Interviewer: The target is the uncharacterized protein y4wH from Sinorhizobium fredii.

Target sequence: MKHIVATLFGILFATAANAAGDSHVLASFPELERALTTGKPVTVTVDLGMCTPATSDTPSTKTRGGVSIDGYRITSDGTLAFADQHFTIDRDGKPVIQFLRYRIRPDGGAEFTMVVFNVPSYERKGTSRVYKCSIGHGLSFFSSQ

Starting binder: MTEEEKIIAEFEKLLRELIEDYKKNGAPEAVKRALKAFKRDFKKAKNKKAVLEALEVVQELYFPQ

The two are predicted to dock like this:
Amino acid sequence: MKHIVATLFGILFATAANAAGDSHVLASFPELERALTTGKPVTVTVDLGMCTPATSDTPSTKTRGGVSIDGYRITSDGTLAFADQHFTIDRDGKPVIQFLRYRIRPDGGAEFTMVVFNVPSYERKGTSRVYKCSIGHGLSFFSSQ
Amino acid sequence: MTEEEKIIAEFEKLLRELIEDYKKNGAPEAVKRALKAFKRDFKKAKNKKAVLEALEVVQELYFPQ
Repeated sequence: MKHIVATLFGILFATAANAAGDSHVLASFPELERALTTGKPVTVTVDLGMCTPATSDTPSTKTRGGVSIDGYRITSDGTLAFADQHFTIDRDGKPVIQFLRYRIRPDGGAEFTMVVFNVPSYERKGTSRVYKCSIGHGLSFFSSQ
Repeated sequence: MTEEEKIIAEFEKLLRELIEDYKKNGAPEAVKRALKAFKRDFKKAKNKKAVLEALEVVQELYFPQ
């Protein structure tokens, strides 16, 4: 009976080393835009404690979070825009819906905006909260590929 | 036309316009989820004007001039 072992020997060595995804920091707008426009998955992490409140009605906060970018636009001025939406419970135990907008300019400056409504009434809860951030400062972007 | 009928017409017009925009130009999935939630919740709402006003805020947020 001839052994088949030698024929399979070379095939197994090719499969393992590069399959593990590395996370890459996208540290500039050109890197971020290129990753998105070539179809790579991108995740953003948010640390609003690193951002500056942009309006007098916006409270300081240390809120942290993250989202995968599941769609975006590049507007005519070159700004990257994407969004998120949450149903959650506020600290009074009441259900709210949050609408979030991210805008990142070609210079790397960014704006994070949140509006909140009570649900199911849809009465507005507070005013818009607006934060100024930048790539690598309050907003960090990562690609796994 | 009653006030409620005017609110319904305004909501349906605005919702349709935003859906057409995202179909034509693309949009984040969060925008699509938001518009689906507005459509569902408007039908059930006791205060339809509040839901219309909320959609107008979200329009400004996601579809600025």

All structures and effects here are computed rather than measured, with each effect resting on a prediction model's assessment of the interface.

What happens with A to E at binder position 37?

Designer: A37 only grazes the target's Y122. The substitution is predicted to impair binding severely. Glutamate hydrogen-bonds to target Q85 and lies against F87, while the binder loop around G26 and P28 loses contacts. A negative charge may be costly beside that aromatic surface.

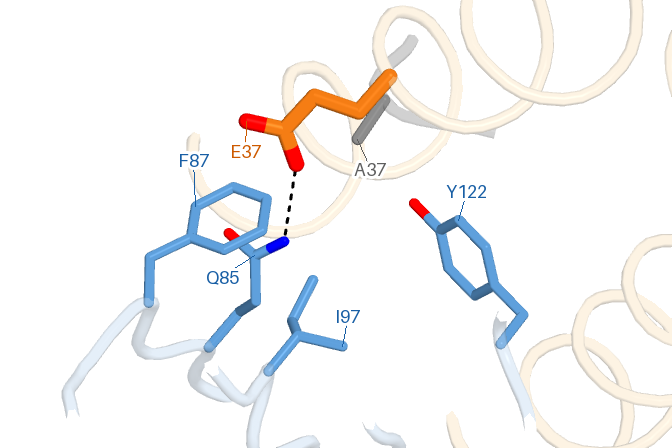
A to E at position 37 near target Q85, F87 and Y122, with the old side chain gray, the new one orange and target residues blue. Throughout, dashed lines are the polar contacts of just the one model drawn; the discussion ignores those that don't recur across predictions.

Interviewer: How about K to E at position 23 with L to Y at position 61?

Designer: K23 has no stable partner, while L61 rests on target F99, R101, T113 and V115. The predicted effect is positive, making this candidate the running best. Y61 trades T113 for target L100, and binder E60 gains a salt bridge to target R101. E23 remains unengaged, so the broad tyrosine ring is the likelier cause, though it is not isolated.

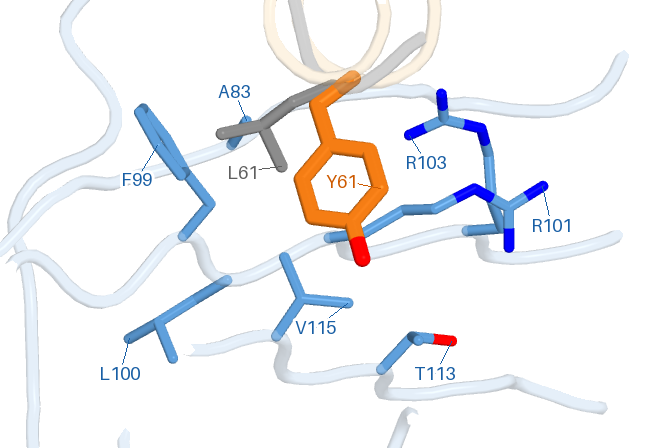
L to Y at position 61 near target F99, L100, R101 and R103, with the old binder overlaid on the new pose.

Interviewer: And V to G at position 51?

Designer: V51 sits against the target's Y122. Glycine is predicted to impair binding. It hardly reaches that ring, and binder A50 loses its contact there too. Removing the side chain probably costs nonpolar packing and may loosen the third helix.

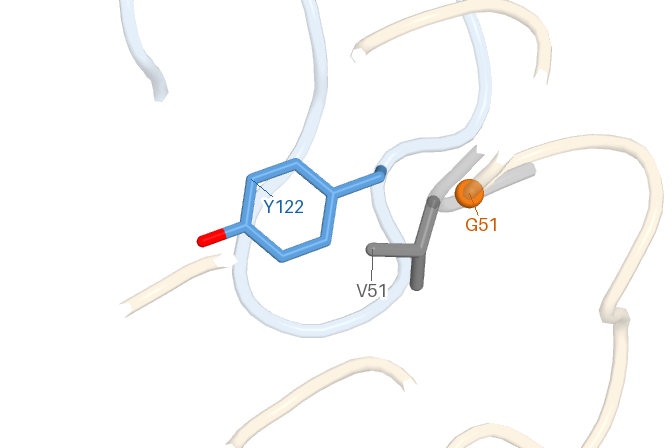
V to G at position 51 beside target Y122.

Interviewer: What about P to N at position 28 with Y to N at position 62?

Designer: P28 touches target D70 and G71; Y62 covers target A83 and D84 and hydrogen-bonds to Q85. Here the predicted effect is negative. Both asparagines hydrogen-bond to Q85, but the tyrosine's packing is gone. Polar contacts may not repay the loss of an aromatic ring or of proline's stiffness.

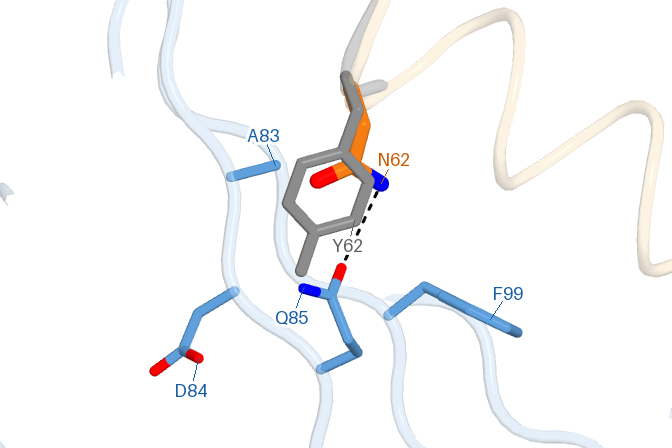
Y to N at position 62 near target A83, D84, Q85 and F99.

Interviewer: Does Q to K at position 65 matter?

Designer: Q65, at the binder's tip, brushes target T75 and S76. Predicted binding is essentially unchanged, so glutamine stays. Lysine makes the same faint contacts, and its charge apparently finds no partner.

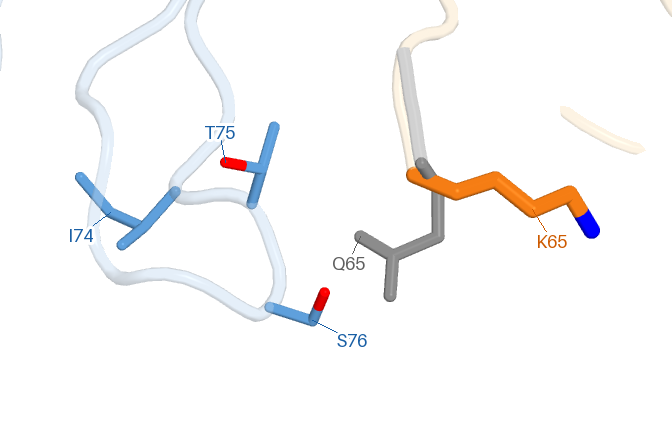
Q to K at position 65 near target I74, T75 and S76.

Interviewer: What does D to M at position 41 do?

Designer: D41 both leans on target Y122 and hydrogen-bonds to it. The predicted effect is strongly negative. Methionine keeps the packing without the bond, and binder F38 and A54 lose contact with Y122. That suggests aspartate helps position the tyrosine for the surrounding side chains.

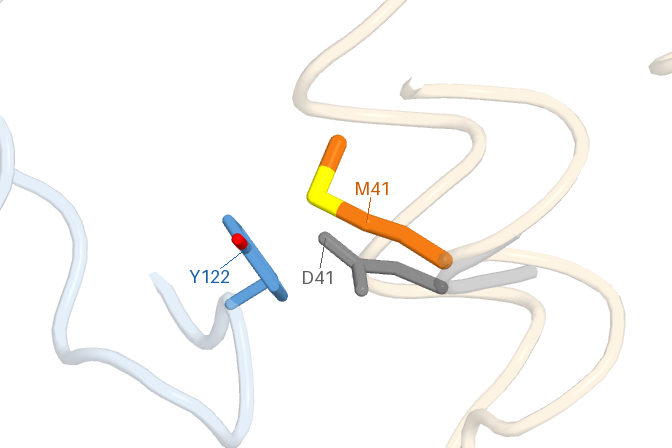
D to M at position 41 beside target Y122.

Interviewer: And F to D at position 63?

Designer: F63 makes only glancing contact with target R73. Aspartate is predicted to impair binding greatly, and the binder can no longer be placed reliably. So faint an original contact does not explain so large a loss.

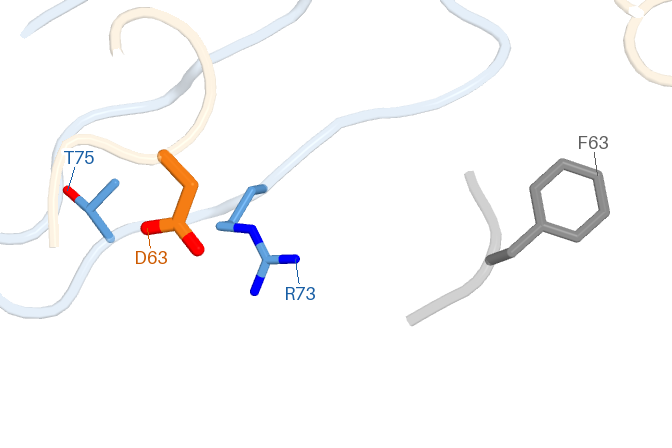
F to D at position 63 near target R73 and T75, with the old binder overlaid on the new pose.

Interviewer: Suppose a candidate has A to L at position 34 and P to D at position 64.

Designer: A34 skims target Q85, and P64 lies against target T75 and R103. The predicted effect is about neutral, and neither substitution is kept. L34 reaches target F99, and D64 forms salt bridges with R101 and R103, but binder E60 and Y61 lose their backbone hydrogen bonds to R103. Gains and losses may cancel.

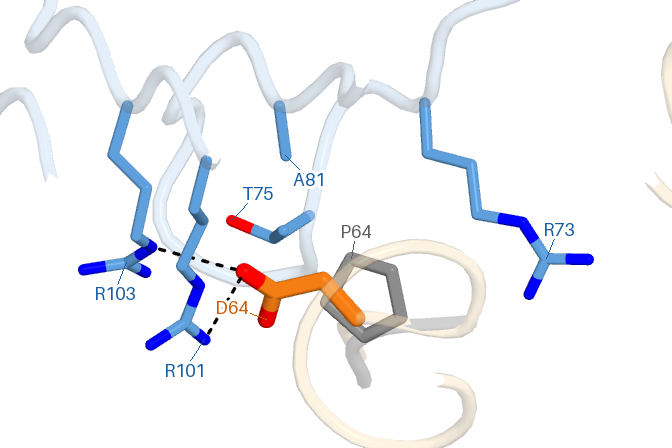
P to D at position 64 near target T75, A81, R101 and R103.

Interviewer: What of D to I at position 41 with Y to W at position 62?

Designer: D41 hydrogen-bonds to target Y122, and Y62 engages target A83 through Q85. The pair is predicted to impair binding severely. No dependable arrangement emerges, so the new contacts are unknown. Isoleucine cannot supply aspartate's hydrogen bond, and tryptophan may fit poorly; either could be responsible.

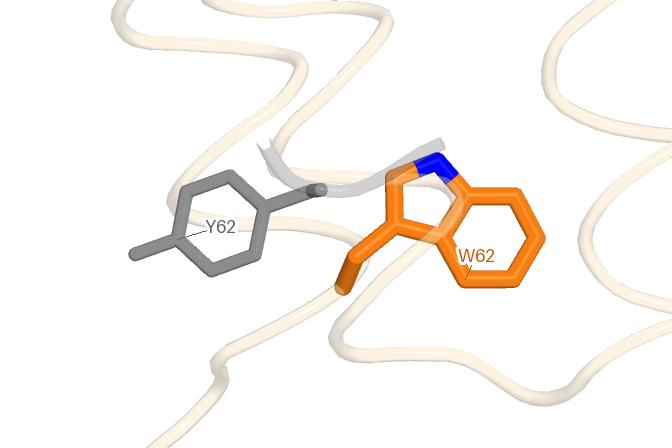
Y to W at position 62, with the old binder overlaid on the new pose and no target residue near enough to draw.

Interviewer: And F to Q at position 38 with Y to I at position 62?

Designer: F38 meets target Y122, while Y62 again lies along target A83 through Q85. This candidate has a large negative predicted effect, and its position on the target is uncertain. Removing both aromatic rings plausibly strips away too much packing, though their shares cannot be separated.

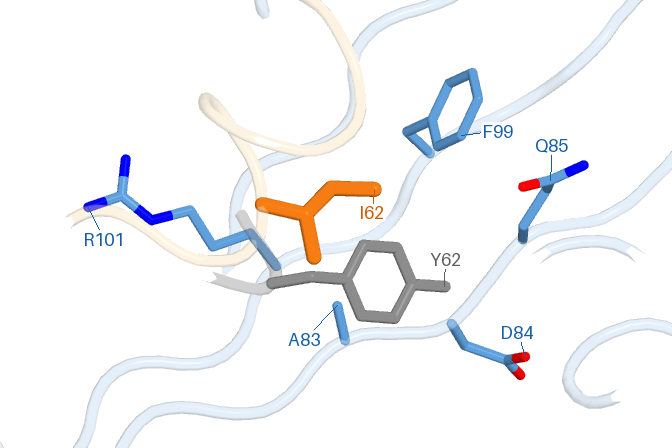
Y to I at position 62 near target A83, D84, Q85 and F99.

Interviewer: How does A to H at position 34 fare?

Designer: A34 scarcely reaches target Q85. Histidine is predicted to improve binding slightly and joins the running best. It hydrogen-bonds to target Q85 and Y122 and presses against Q85 and F99, probably filling space that alanine leaves empty.

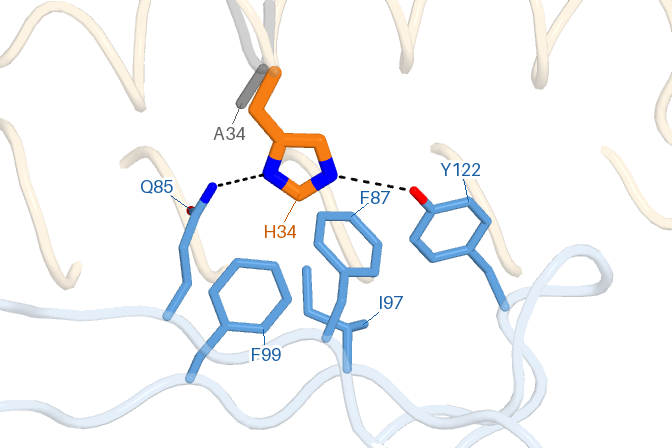
A to H at position 34 near target Q85, F99 and Y122.

Interviewer: What about N to T at position 25 with A to M at position 54?

Designer: N25 grazes target R73, and A54 nestles against target F117 and Y122. The predicted effect is sharply negative. T25 hydrogen-bonds to R73 and M54 extends to target I97 and F99, but binder H34 loses its hold on F99 and Y122. Methionine may crowd the histidine, although threonine could also contribute.

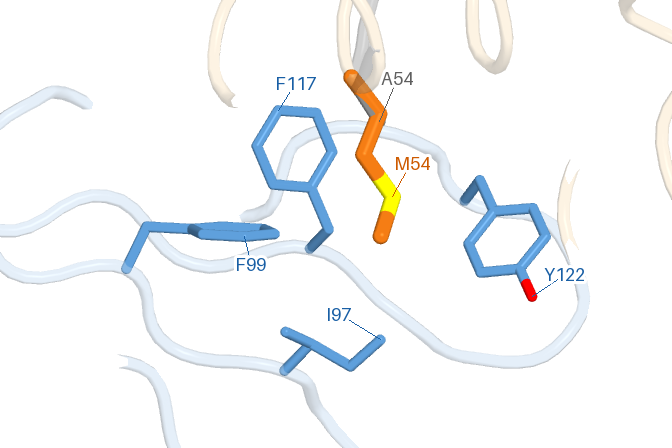
A to M at position 54 near target I97, F99, F117 and Y122.

Interviewer: And A to Q at position 27?

Designer: A27 sits in a binder loop without a consistent target contact. The substitution is predicted to impair binding. Glutamine just brushes target R73, while binder H34 loses its hydrogen bonds to target Q85 and Y122. A shift in how the second helix sits may be the reason.

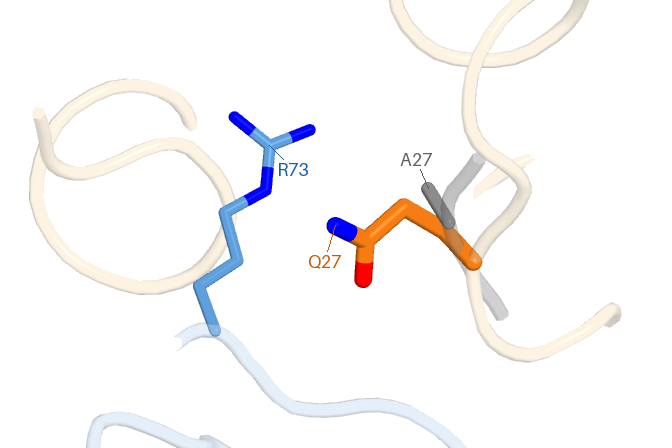
A to Q at position 27 beside target R73.

Interviewer: What happens with H to L at position 34?

Designer: H34 hydrogen-bonds to target Q85 and Y122 and touches F99. Leucine is predicted to improve binding, so it replaces histidine in the running best. It gives up those bonds but keeps F99, which binder F38 and Y62 now also contact. Nonpolar bulk seems to suit this aromatic patch. That hints that D64 offsets leucine's benefit in the earlier pair.

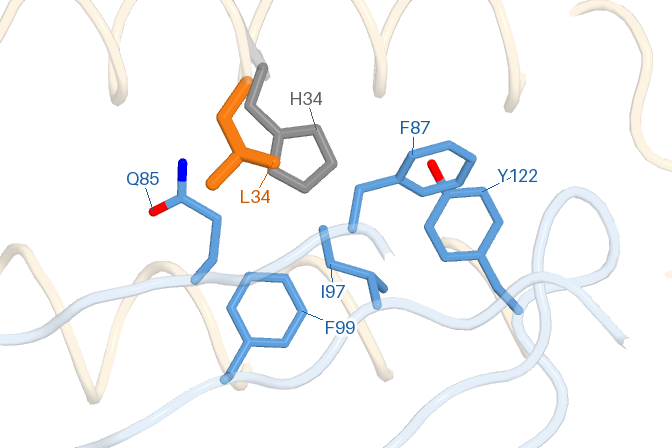
H to L at position 34 near target Q85, F87, F99 and Y122.

Interviewer: How about A to Q at position 27 together with A to R at position 37?

Designer: Neither alanine has a steady partner in the running best. The predicted effect is slightly positive, and both substitutions are carried forward. Q27 skims target R73, while R37 lies against target F87, where a positive charge could favor the ring. Since Q27 alone is unfavorable, arginine is the likelier contributor, but position 34 has also changed since that comparison.

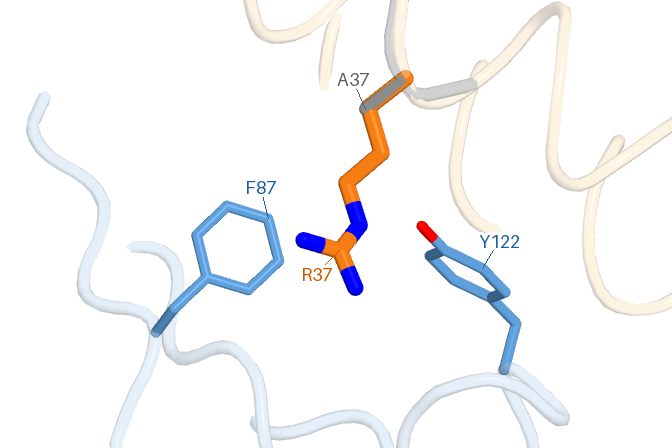
A to R at position 37 near target F87 and Y122.

Interviewer: And A to N at position 50 with Q to T at position 65?

Designer: A50 touches target Y122, and Q65 now hydrogen-bonds through its backbone to target S76. Predicted binding hardly moves, so the running best stands. N50 adds a hydrogen bond to the backbone of target S121, perhaps offset by binder L34 and Y62 leaving target F99. T65 retains the backbone bonds, which need no particular side chain.

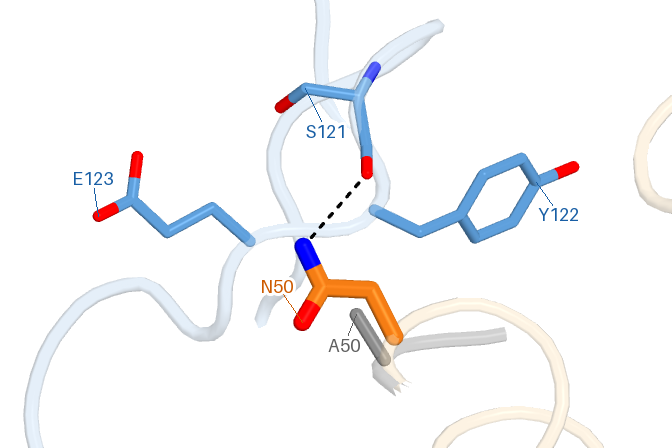
A to N at position 50 near target S121, Y122 and E123.

Interviewer: What if A to Q at position 54 accompanies Q to T at position 65?

Designer: A54 contacts target F117 and Y122, and Q65 holds target S76 by its backbone. There is no appreciable predicted effect, and the pair is set aside. T65 keeps those bonds. Q54 reaches target F99 as binder F38 and Y62 lose it, possibly an even exchange. Position 54 can evidently accept some larger side chains.

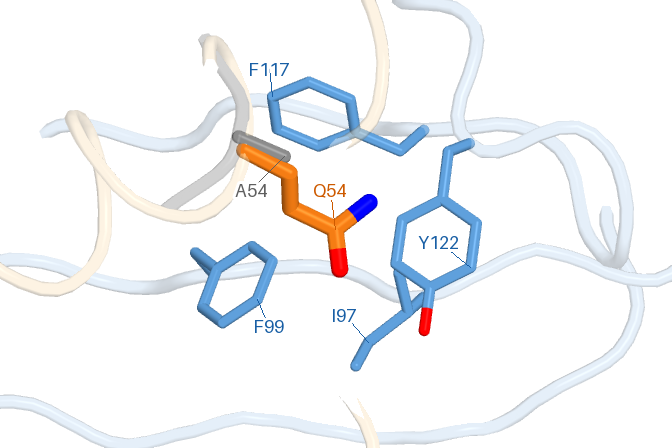
A to Q at position 54 near target F99, F117 and Y122.

Interviewer: What about N to D at position 25 with P to V at position 28?

Designer: N25 lightly touches target R73, and P28 rests on target D70 and G71. This candidate is predicted to impair binding. D25 gains a salt bridge to R73, but V28 loses G71, and binder A50 and V57 lose contact with target Y122 and F99, respectively. Losing proline may reshape the loop, or the new bridge may pull the binder aside.

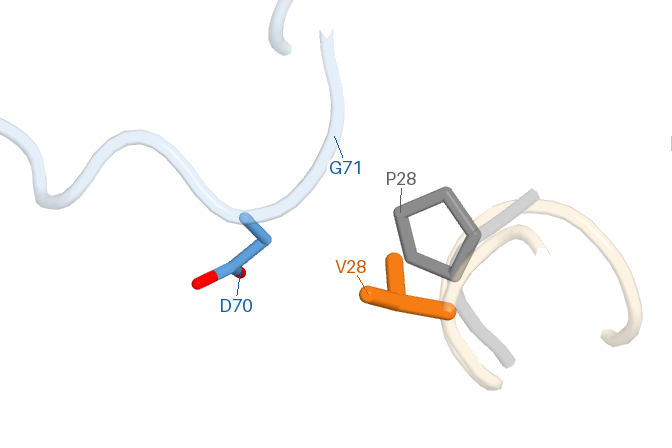
P to V at position 28 near target D70 and G71.

Interviewer: Which candidate is best overall?

Designer: It carries E23, Q27, L34, R37 and Y61. Its interface is modelled with confidence, and together these substitutions are predicted to improve binding greatly over the start.

Final binder: MTEEEKIIAEFEKLLRELIEDYEKNGQPEAVKRLLKRFKRDFKKAKNKKAVLEALEVVQEYYFPQ

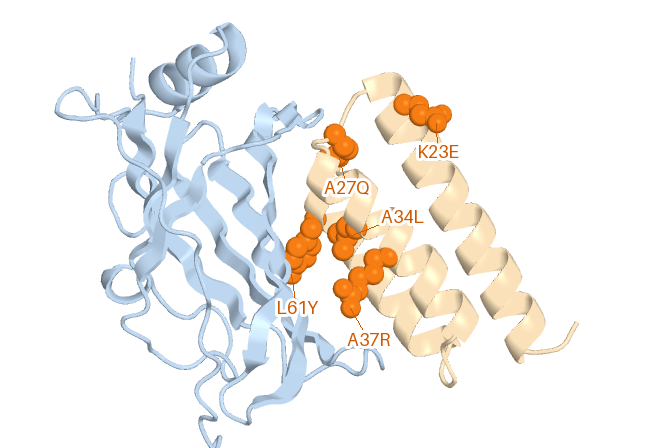
The whole final complex, with the target pale blue, the binder pale orange and side chains that differ from the start as orange spheres.

Interviewer: So what does this target want from a binder?

Designer: The predictions favor nonpolar and aromatic cover over the target's F87, F99, F117 and Y122. On the binder, that means leucine at 34, phenylalanine at 38, valines at 51, 57 and 58, and tyrosines at 61 and 62, with arginine a plausible fit at 37. Among the polar contacts, binder D41's hydrogen bond to target Y122 has the clearest support. Binder D21 and E60 also form salt bridges with target R73 and R101, respectively, though neither is varied here.

The predictions disfavor glutamate at 37, aspartate at 63, glycine at 51 and nonpolar replacements at 41. Keeping binder P28 and Y62 looks prudent, although that evidence comes only from paired substitutions, while position 65 appears tolerant. An added hydrogen bond or salt bridge tends to bring no predicted gain when it comes at the expense of packing around target F99 and Y122.